The starting design is a nanobody (VHH) that sits with all three CDR loops against helices and loops of an Rrf2 family transcriptional regulator.

Target sequence: MNHLLNISEGCSLAFHGLALIAENAPKRLNVKSVAAELQASEAHLAKVFQRLNKAGIISSVRGPSGGFVLNGPADEVSFLNVYEALEGVIKLNRCPLGKAVCSFNKCIFQGKLTKITRDMYKALDEIKLSDFTAEKN

Starting nanobody: QVQLAESGGGLVQPGGSLRLSCSASGGNLVILSMGWYRQAPGKQRELVASISTGVDGKTNYADSVKGRFTISRDNVEKRVYLEMNNLKPEDTAVYYCNARTYVGDYWGQGTQVTVSS

Here is the predicted structure of the unmutated complex.
């Protein structure tokens, strides 16, 4: 099946995993329990969470009762922060297809792909982890 | 770790202008906002201006600089600028670049701005 919008599996795991962490805060969740809930590979999720830890978004506690927690207030963590931590900074002033040189004087997409990219950028910034905390539910 | 490098300070007469620049480098930490603080001799460090890294780039200014100072950013280069116009002697201070992250704040070495006749 081909989807029009493709988010990497790593980025999808990050979004859903962090939503679960935010929903359950201050209770710690370990990789095993999050992977089971998401029906995901523990190894892949662990790598994703390690990258989120290096970006400063989450912290881990080692040991049998260990797990992950958000480093700061959930209303300060956006899905844009998460996306850029995993995929790199989005360059909005460039061709959405990444072309350095274009054969045409005017964009053949009539600026429509640029608008979609900017709308997605804004949407990711507007989704905060506080949207998923128990207080919101 | 985040490393911050400031430039653009100096000596200027009242009514003059300066442009400060700061770039952030190093580490994989997410930067939530960048900004400028200042500290005059015998005073505490105070916020001058800040700008968030989100789409809307929300700004915050100290009342004493509103209308005279403008903060702006370059998201791709992780760089922030402070345009300082109509400078007054009370603006004399060491200006520090700041980057706020989820694990704490990072600071530059500071650049001296002196407004004097």
């Amino acid at each position: 099946m081909n989807h029009l919008l493709n988010i990497s599996e790593g980025c999808s795991l990050a979004f859903h995993g962090l939503a679960l962490i935010a929903e359950n805060a201050p209770k710690r969740l370990n990789v095993k329990s999050v992977a089971a809930e998401l029906q995901a590979s523990e190894a892949h999720l662990a790598k994703v969470f390690q990258r989120l830890n290096k970006a400063g978004i989450i912290s881990s506690v080692r040991g049998p009762s260990g797990g992950f927690v958000l480093n700061g207030p959930a209303d300060e963590v956006s899905f844009l922060n998460v996306y850029e931590a995993l995929e790199g900074v989005i360059k909005l002033n460039r061709c959405p297809l990444g072309k350095a040189v274009c054969s045409f004087n005017k964009c053949i997409f009539q600026g429509k792909l640029t608008k979609i990219t900017r709308d997605m950028y804004k949407a990711l910034d507007e989704i905060k982890l506080s949207d998923f905390t128990a207080e919101k539910n | 770790q985040v490393q911050l490098a400031e430039s653009g300070g100096g000596l200027v007469q009242p009514g003059g202008s300066l442009r400060l620049s700061c770039s952030a480098s190093g580490g994989n930490l997410v930067i939530l906002s960048m900004g400028w603080y200042r500290q005059a001799p015998g005073k505490q460090r105070e916020l001058v201006a800040s700008i968030s890294t989100g789409v809307d780039g929300k700004t915050n200014y100290a009342d004493s600089v509103k209308g005279r100072f403008t903060i702006s950013r370059d998201n791709v280069e992780k760089r922030v600028y402070l345009e300082m116009n109509n400078l007054k002697p009370e603006d004399t201070a060491v200006y520090y670049c700041n980057a706020r992250t989820y694990v704490g704040d990072y600071w530059g070495q500071g650049t001296q701005v002196t407004v004097s006749s």

Numbering runs sequentially along each chain, not by an antibody scheme. In CDR1, V30 forms a backbone-to-backbone hydrogen bond with target A55. In CDR2, V55 rests on the target helix carrying Y121, K122 and D125. In CDR3, R100 forms a salt bridge with target E76, while Y102 and V103 lie against target G56. Framework residue V76 touches target K91. Every structure and effect on binding described here comes from computation, not experiment. Each trial modifies the template, meaning the best design so far.

Trial 1 makes the substitution N28→D in CDR1, where the asparagine only grazes target K54 and A55. Predicted binding is stronger, and D28 enters the template. The aspartate settles against K54. Their charges are complementary, but no salt bridge appears, so the gain may reflect the closer fit of a small side chain.

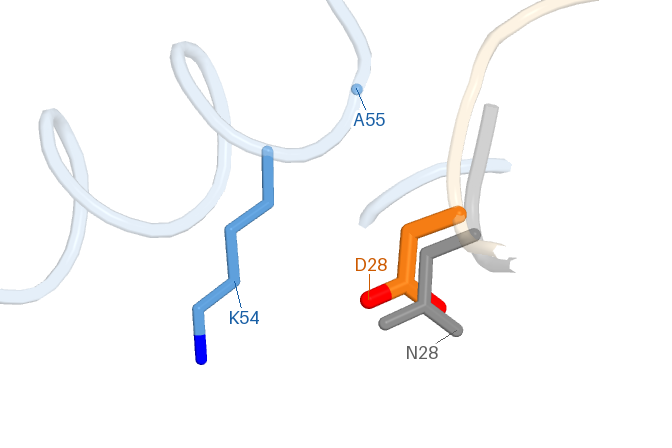
N28→D beside target K54 and A55, with the old side chain gray, the new one orange and target residues blue. Throughout, dashed lines are the polar contacts of just the one model drawn; some don't hold up in repeat predictions, and the text doesn't count them.

Trial 2 pairs D28→S with V103→F. In the template, D28 contacts target K54 and V103 contacts target N71. Predicted affinity decreases sharply, and neither is kept. The variant cannot be placed reliably on the target. A phenyl ring may be too bulky beside N71, though this trial cannot separate the two substitutions.

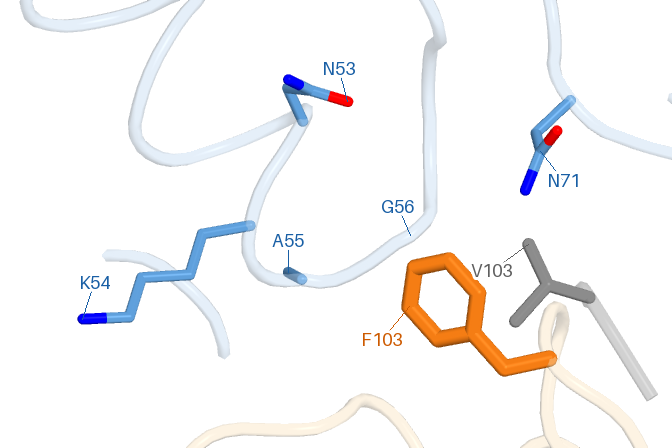
V103→F near target K54, A55, G56 and N71.

Trial 3 combines D28→H, next to target K54, with L32→A, at a CDR1 leucine that brushes target E76. The pair is predicted to diminish binding and is dropped. H28 still meets K54, but A32 has no lasting contact. Binder Y102 loses its packing on target G56 and I57, which may outweigh its added hydrogen bond to target N81 and new packing between binder V30 and target A55.

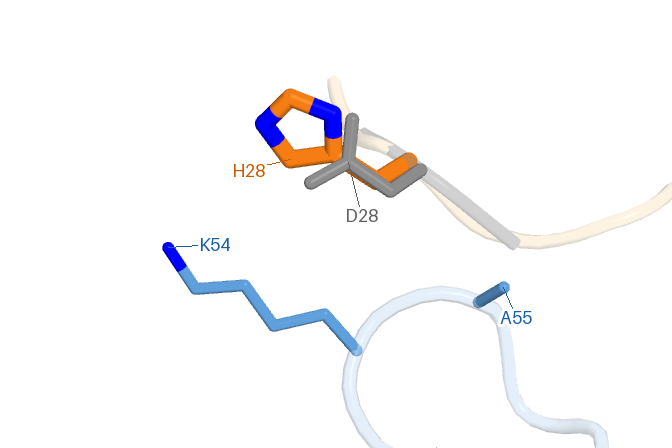
D28→H beside target K54 and A55.

Trial 4 introduces L29→I and L32→H. Both leucines make only glancing contact, L29 with target K54, A55 and G56, and L32 with target E76. Predicted binding is much weaker, so the template stands. No dependable binding pose emerges, leaving no contacts to show which substitution is responsible.

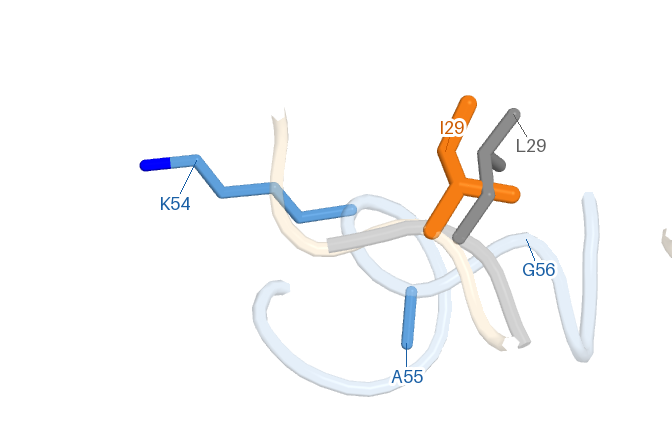
L29→I near target K54, A55 and G56.

Trial 5 makes V30→I and Y102→T. V30 lies against target I57 and N81. The Y102 side chain spreads over target G56, I57, N71, G72, P73, E76 and V77, hydrogen bonding to the backbone of G72 and P73. Predicted affinity increases, and both substitutions are carried forward. I30 preserves the valine's contacts, while T102 touches N71 and hydrogen bonds to the G56 backbone. Isoleucine may fill its site better, or a short hydroxyl side chain may suit the target loops. Neither can take sole credit.

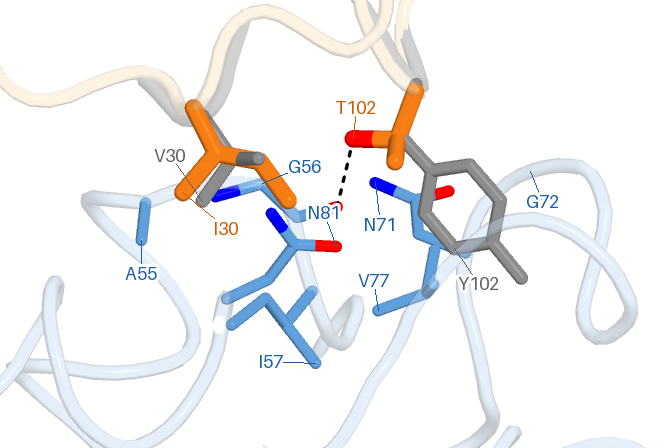
Y102→T and V30→I among target A55, G56, I57, N71 and N81.

Trial 6 applies T102→N to the threonine that now links target G56 and N71. The substitution is predicted to be damaging, and T102 stays. Asparagine hydrogen bonds to the backbones of both residues but no longer packs against N71, and a salt bridge from binder D56 to target K122 disappears. The added polar contact apparently does not repay these losses.

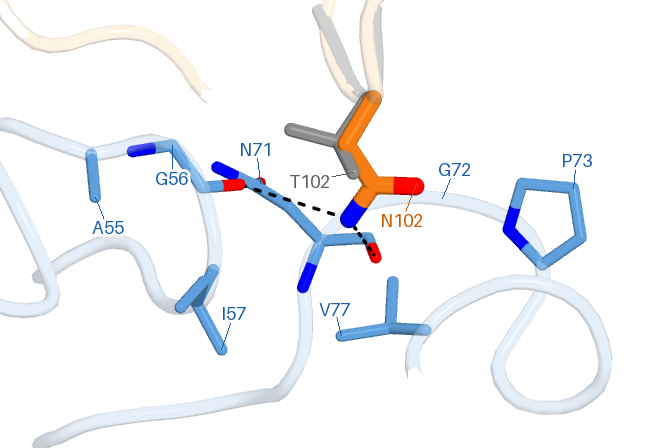
T102→N with target G56, I57, N71 and G72.

Trial 7 joins I30→L to V55→R. I30 leans on target I57 and N81, and V55 on target Y121 and D125. Predicted binding is weaker, and the template is unchanged. Both positions retain their backbone hydrogen bonds, but L30 trades I57 for target V77. R55 reaches target K122, which loses its salt bridge to binder D56. Leucine's different branching or a positive charge beside the lysine could each be the cost.

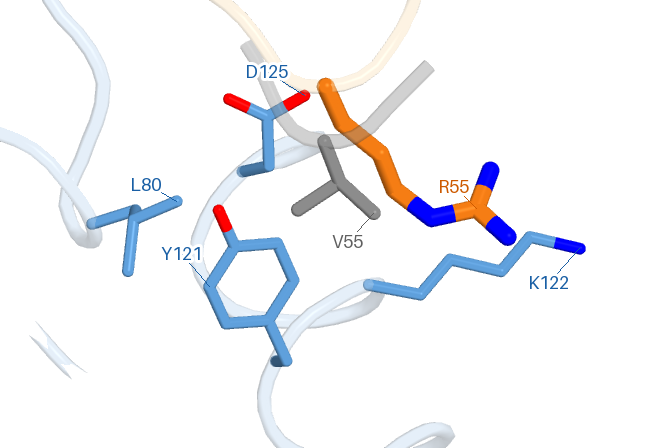
V55→R against target L80, Y121, K122 and D125.

Trial 8 tests V55→D, at the contact with target Y121 and D125, together with T102→N, at the contact with target G56 and N71. Predicted affinity falls steeply, and both are discarded. The variant has no trustworthy pose. Since T102→N alone costs less, aspartate probably adds harm by placing a negative charge beside D125 and removing nonpolar contact with Y121.

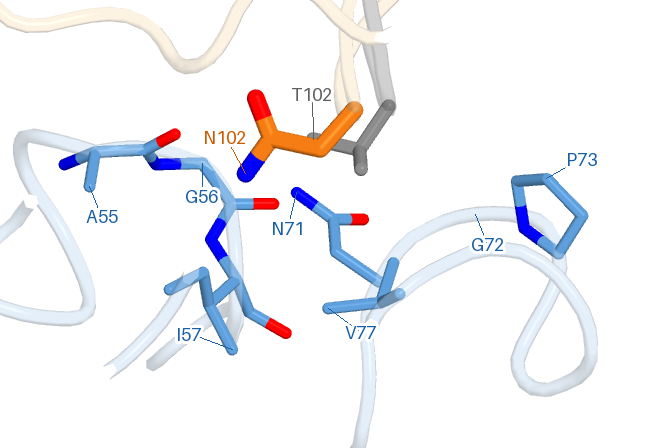
T102→N, laid onto the template's pose, near target G56, I57 and N71.

Trial 9 makes L32→T and R100→N. In this template L32 rests on target P73 and E76, and R100 pairs with the charge of E76. The combination is predicted to be very damaging and is not kept. No clear docking arrangement remains, plausibly because threonine offers less nonpolar reach and a neutral asparagine cannot form the salt bridge.

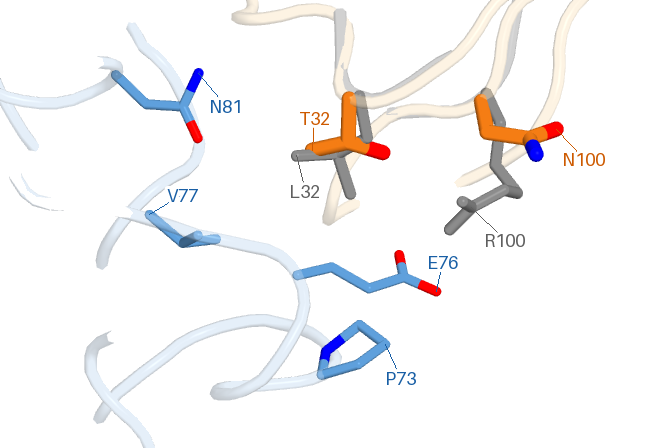
L32→T and R100→N near target P73, E76, V77 and N81.

Trial 10 combines V55→I with V103→N. V55 sits on target Y121 and D125, whereas V103 only skims target G56 and N71. The pair is predicted to boost binding, and both join the template. I55 adds contacts with target L80 and K122, while N103 hardly meets N71. Binder I30 now packs against target A55, and binder T102 shifts its hydrogen bond from the G56 backbone to that of A55. Isoleucine's extra carbon probably extends the nonpolar contact, although this trial does not isolate it.

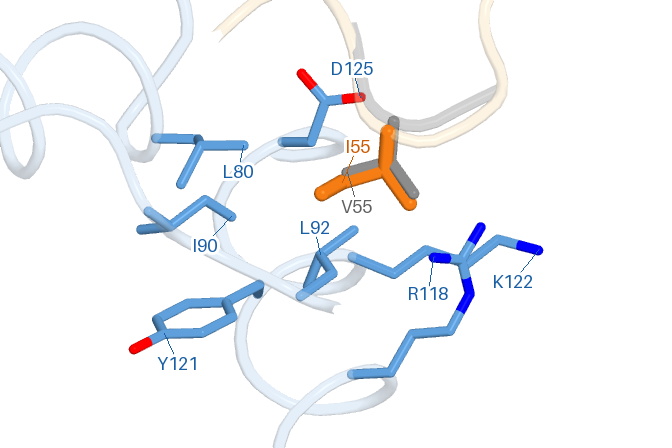
V55→I among target L80, Y121, K122 and D125.

Trial 11 brings L29→M and I30→R into CDR1. L29 lightly touches target K54, A55 and G56, while I30 nestles against target A55, I57 and N81. Predicted binding is far weaker, and neither is retained. With no reliable pose, the cause is uncertain, but a long, charged arginine seems a poor match for the site beside I57.

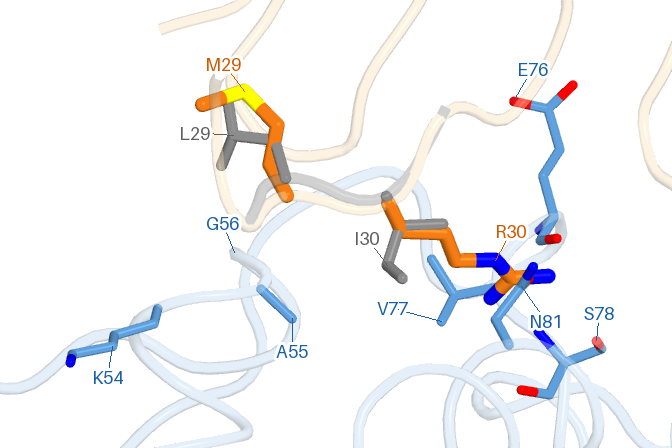
I30→R and L29→M, laid onto the template's pose, near target K54, A55, G56 and N81.

Trial 12 makes T101→F and T102→H in CDR3. T101 just reaches target P73, and T102 lies on target G56, with hydrogen bonds to target A55 and N71. These substitutions are predicted to diminish binding greatly, so both threonines remain. The variant finds no convincing position on the target, perhaps because two adjacent rings crowd the loop or alter its shape.

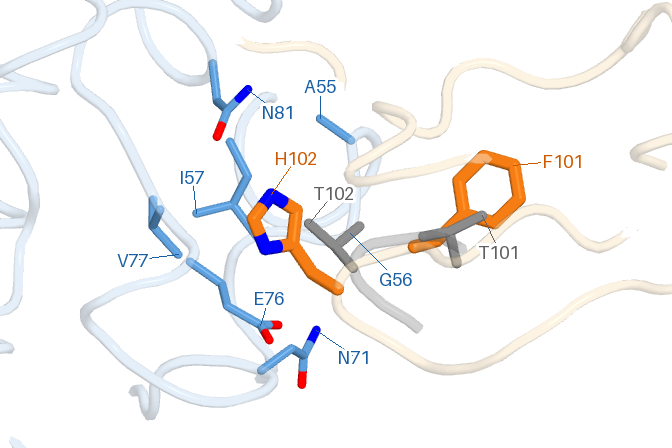
T102→H and T101→F near target A55, G56, N71 and E76.

Trial 13 tests G54→N in CDR2, where the glycine makes faint contact with target D125. Predicted affinity decreases, and glycine is retained. N54 only grazes target D125 and K128, while binder I55 loses target L80 and binder D56 loses its salt bridge to target K122. Glycine may allow a backbone shape that positions both neighbours.

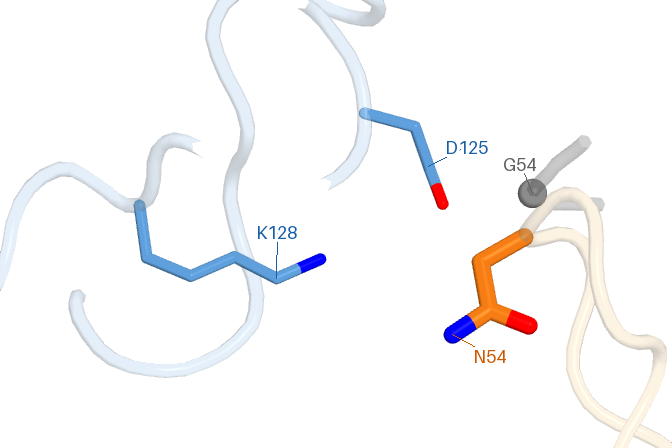
G54→N beside target D125 and K128.

Trial 14 makes L32→S alone, replacing the leucine that covers target P73 and E76. The effect on predicted binding is severely damaging, and L32 stays. The complex can no longer be modelled with confidence. A small polar serine probably cannot replace leucine's packing against the proline ring and the glutamate's carbon chain, which may also contribute to the earlier losses involving position 32.

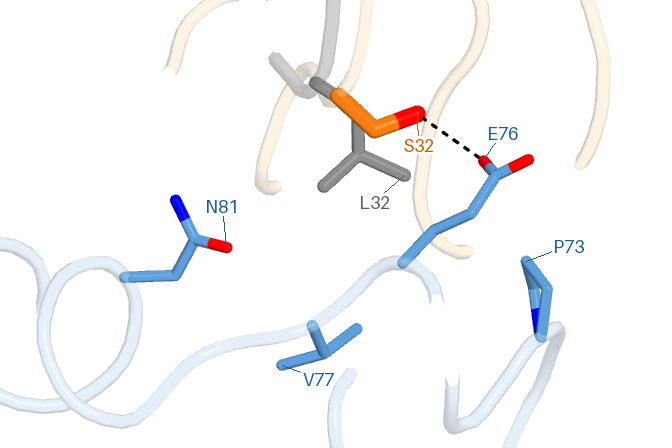
L32→S near target P73, E76, V77 and N81.

Trial 15 takes D28→S by itself, at the contact with target K54. Predicted binding is essentially unchanged, and the template keeps D28. Serine also rests against K54, suggesting that a negative charge is unnecessary here. This points to V103→F as the likelier problem in trial 2, although the template has changed since then.

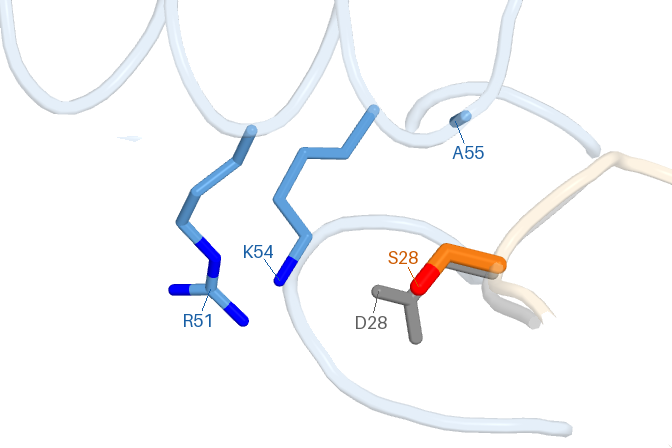
D28→S beside target R51, K54 and A55.

Trial 16 pairs D28→Y, at target K54, with L32→I, at target P73 and E76. Predicted affinity decreases greatly, and neither is adopted. Both new residues keep those partners, but in CDR2, I55 parts from target L80 and D56 loses its salt bridge to target K122. The local contacts do not explain so large a drop.

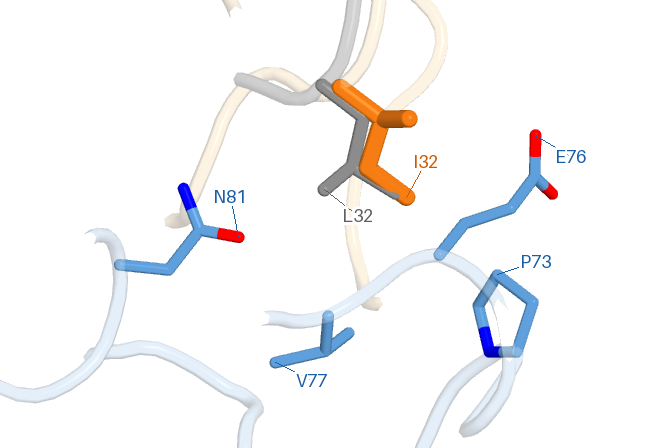
L32→I near target P73, E76, V77 and N81.

Trial 17 combines D28→W with R100→H, changing the residues that touch target K54 and form the salt bridge with target E76. Predicted binding is much weaker, and the template holds. W28 still meets K54, but H100 makes only a hydrogen bond to E76. Binder I55 loses packing on target L80 and D125, and binder D56 loses its salt bridge to target K122. Weaker charge pairing or a shift caused by the bulky tryptophan could be responsible.

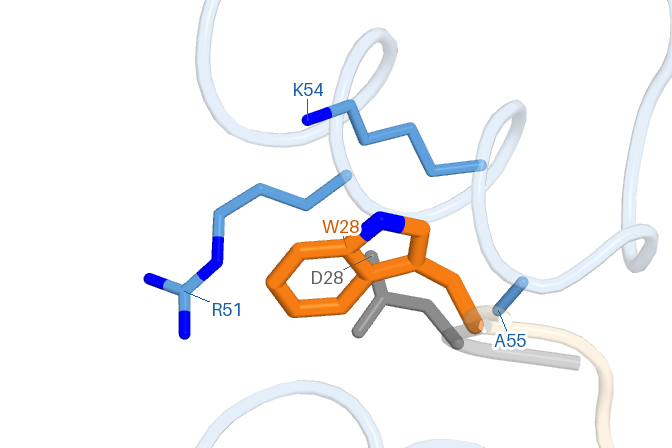
D28→W beside target R51, K54 and A55.

Trial 18 makes the reversion I55→V, shortening the side chain that spans target L80, Y121, K122 and D125. It is predicted to diminish binding, so I55 remains. Valine keeps every contact except L80. Because binder N103 is still present, this isolates the benefit of isoleucine and suggests that reaching L80 is the reason.

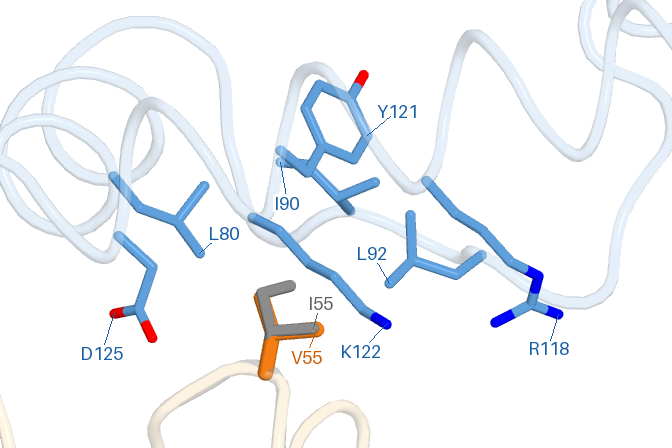
I55→V among target L80, Y121, K122 and D125.

The best design overall comes from trial 10 and carries N28→D, V30→I, V55→I, Y102→T and V103→N. Its interface is modelled with confidence, and its predicted binding is much stronger than that of the starting design.

Final nanobody: QVQLAESGGGLVQPGGSLRLSCSASGGDLIILSMGWYRQAPGKQRELVASISTGIDGKTNYADSVKGRFTISRDNVEKRVYLEMNNLKPEDTAVYYCNARTTNGDYWGQGTQVTVSS

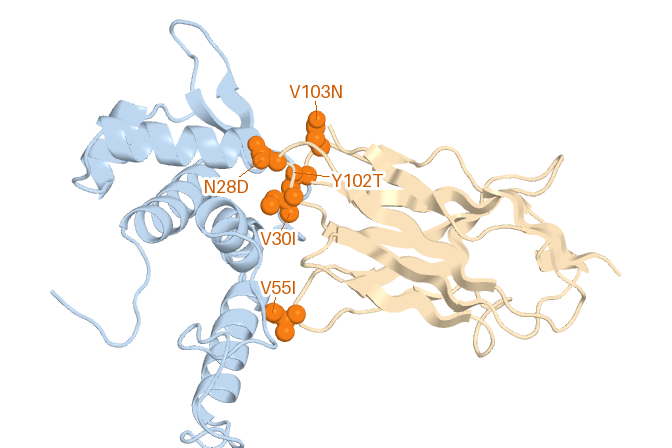
The final complex, with the target pale blue, the binder pale orange and side chains that differ from the start as orange spheres.

Against this target, the predictions favor three aliphatic anchors on the binder: I30 against target A55, I57 and N81, L32 over target P73 and E76, and I55 reaching from target Y121 to L80. The evidence is most direct at positions 32 and 55, where single substitutions weaken predicted binding. Around these anchors, the favored design keeps two salt bridges, binder R100 to target E76 and binder D56 to target K122. It also has a small polar residue at binder position 28, glycine at 54, and a threonine at 102 that hydrogen bonds to the target backbone.

The predictions disfavor shortening binder L32 or I55 and placing asparagine at 54 or 102. Paired substitutions also suggest, less directly, avoiding charge at binder positions 30 and 55, loss of the arginine at 100, and new aromatic rings at 28 or within 101 to 103.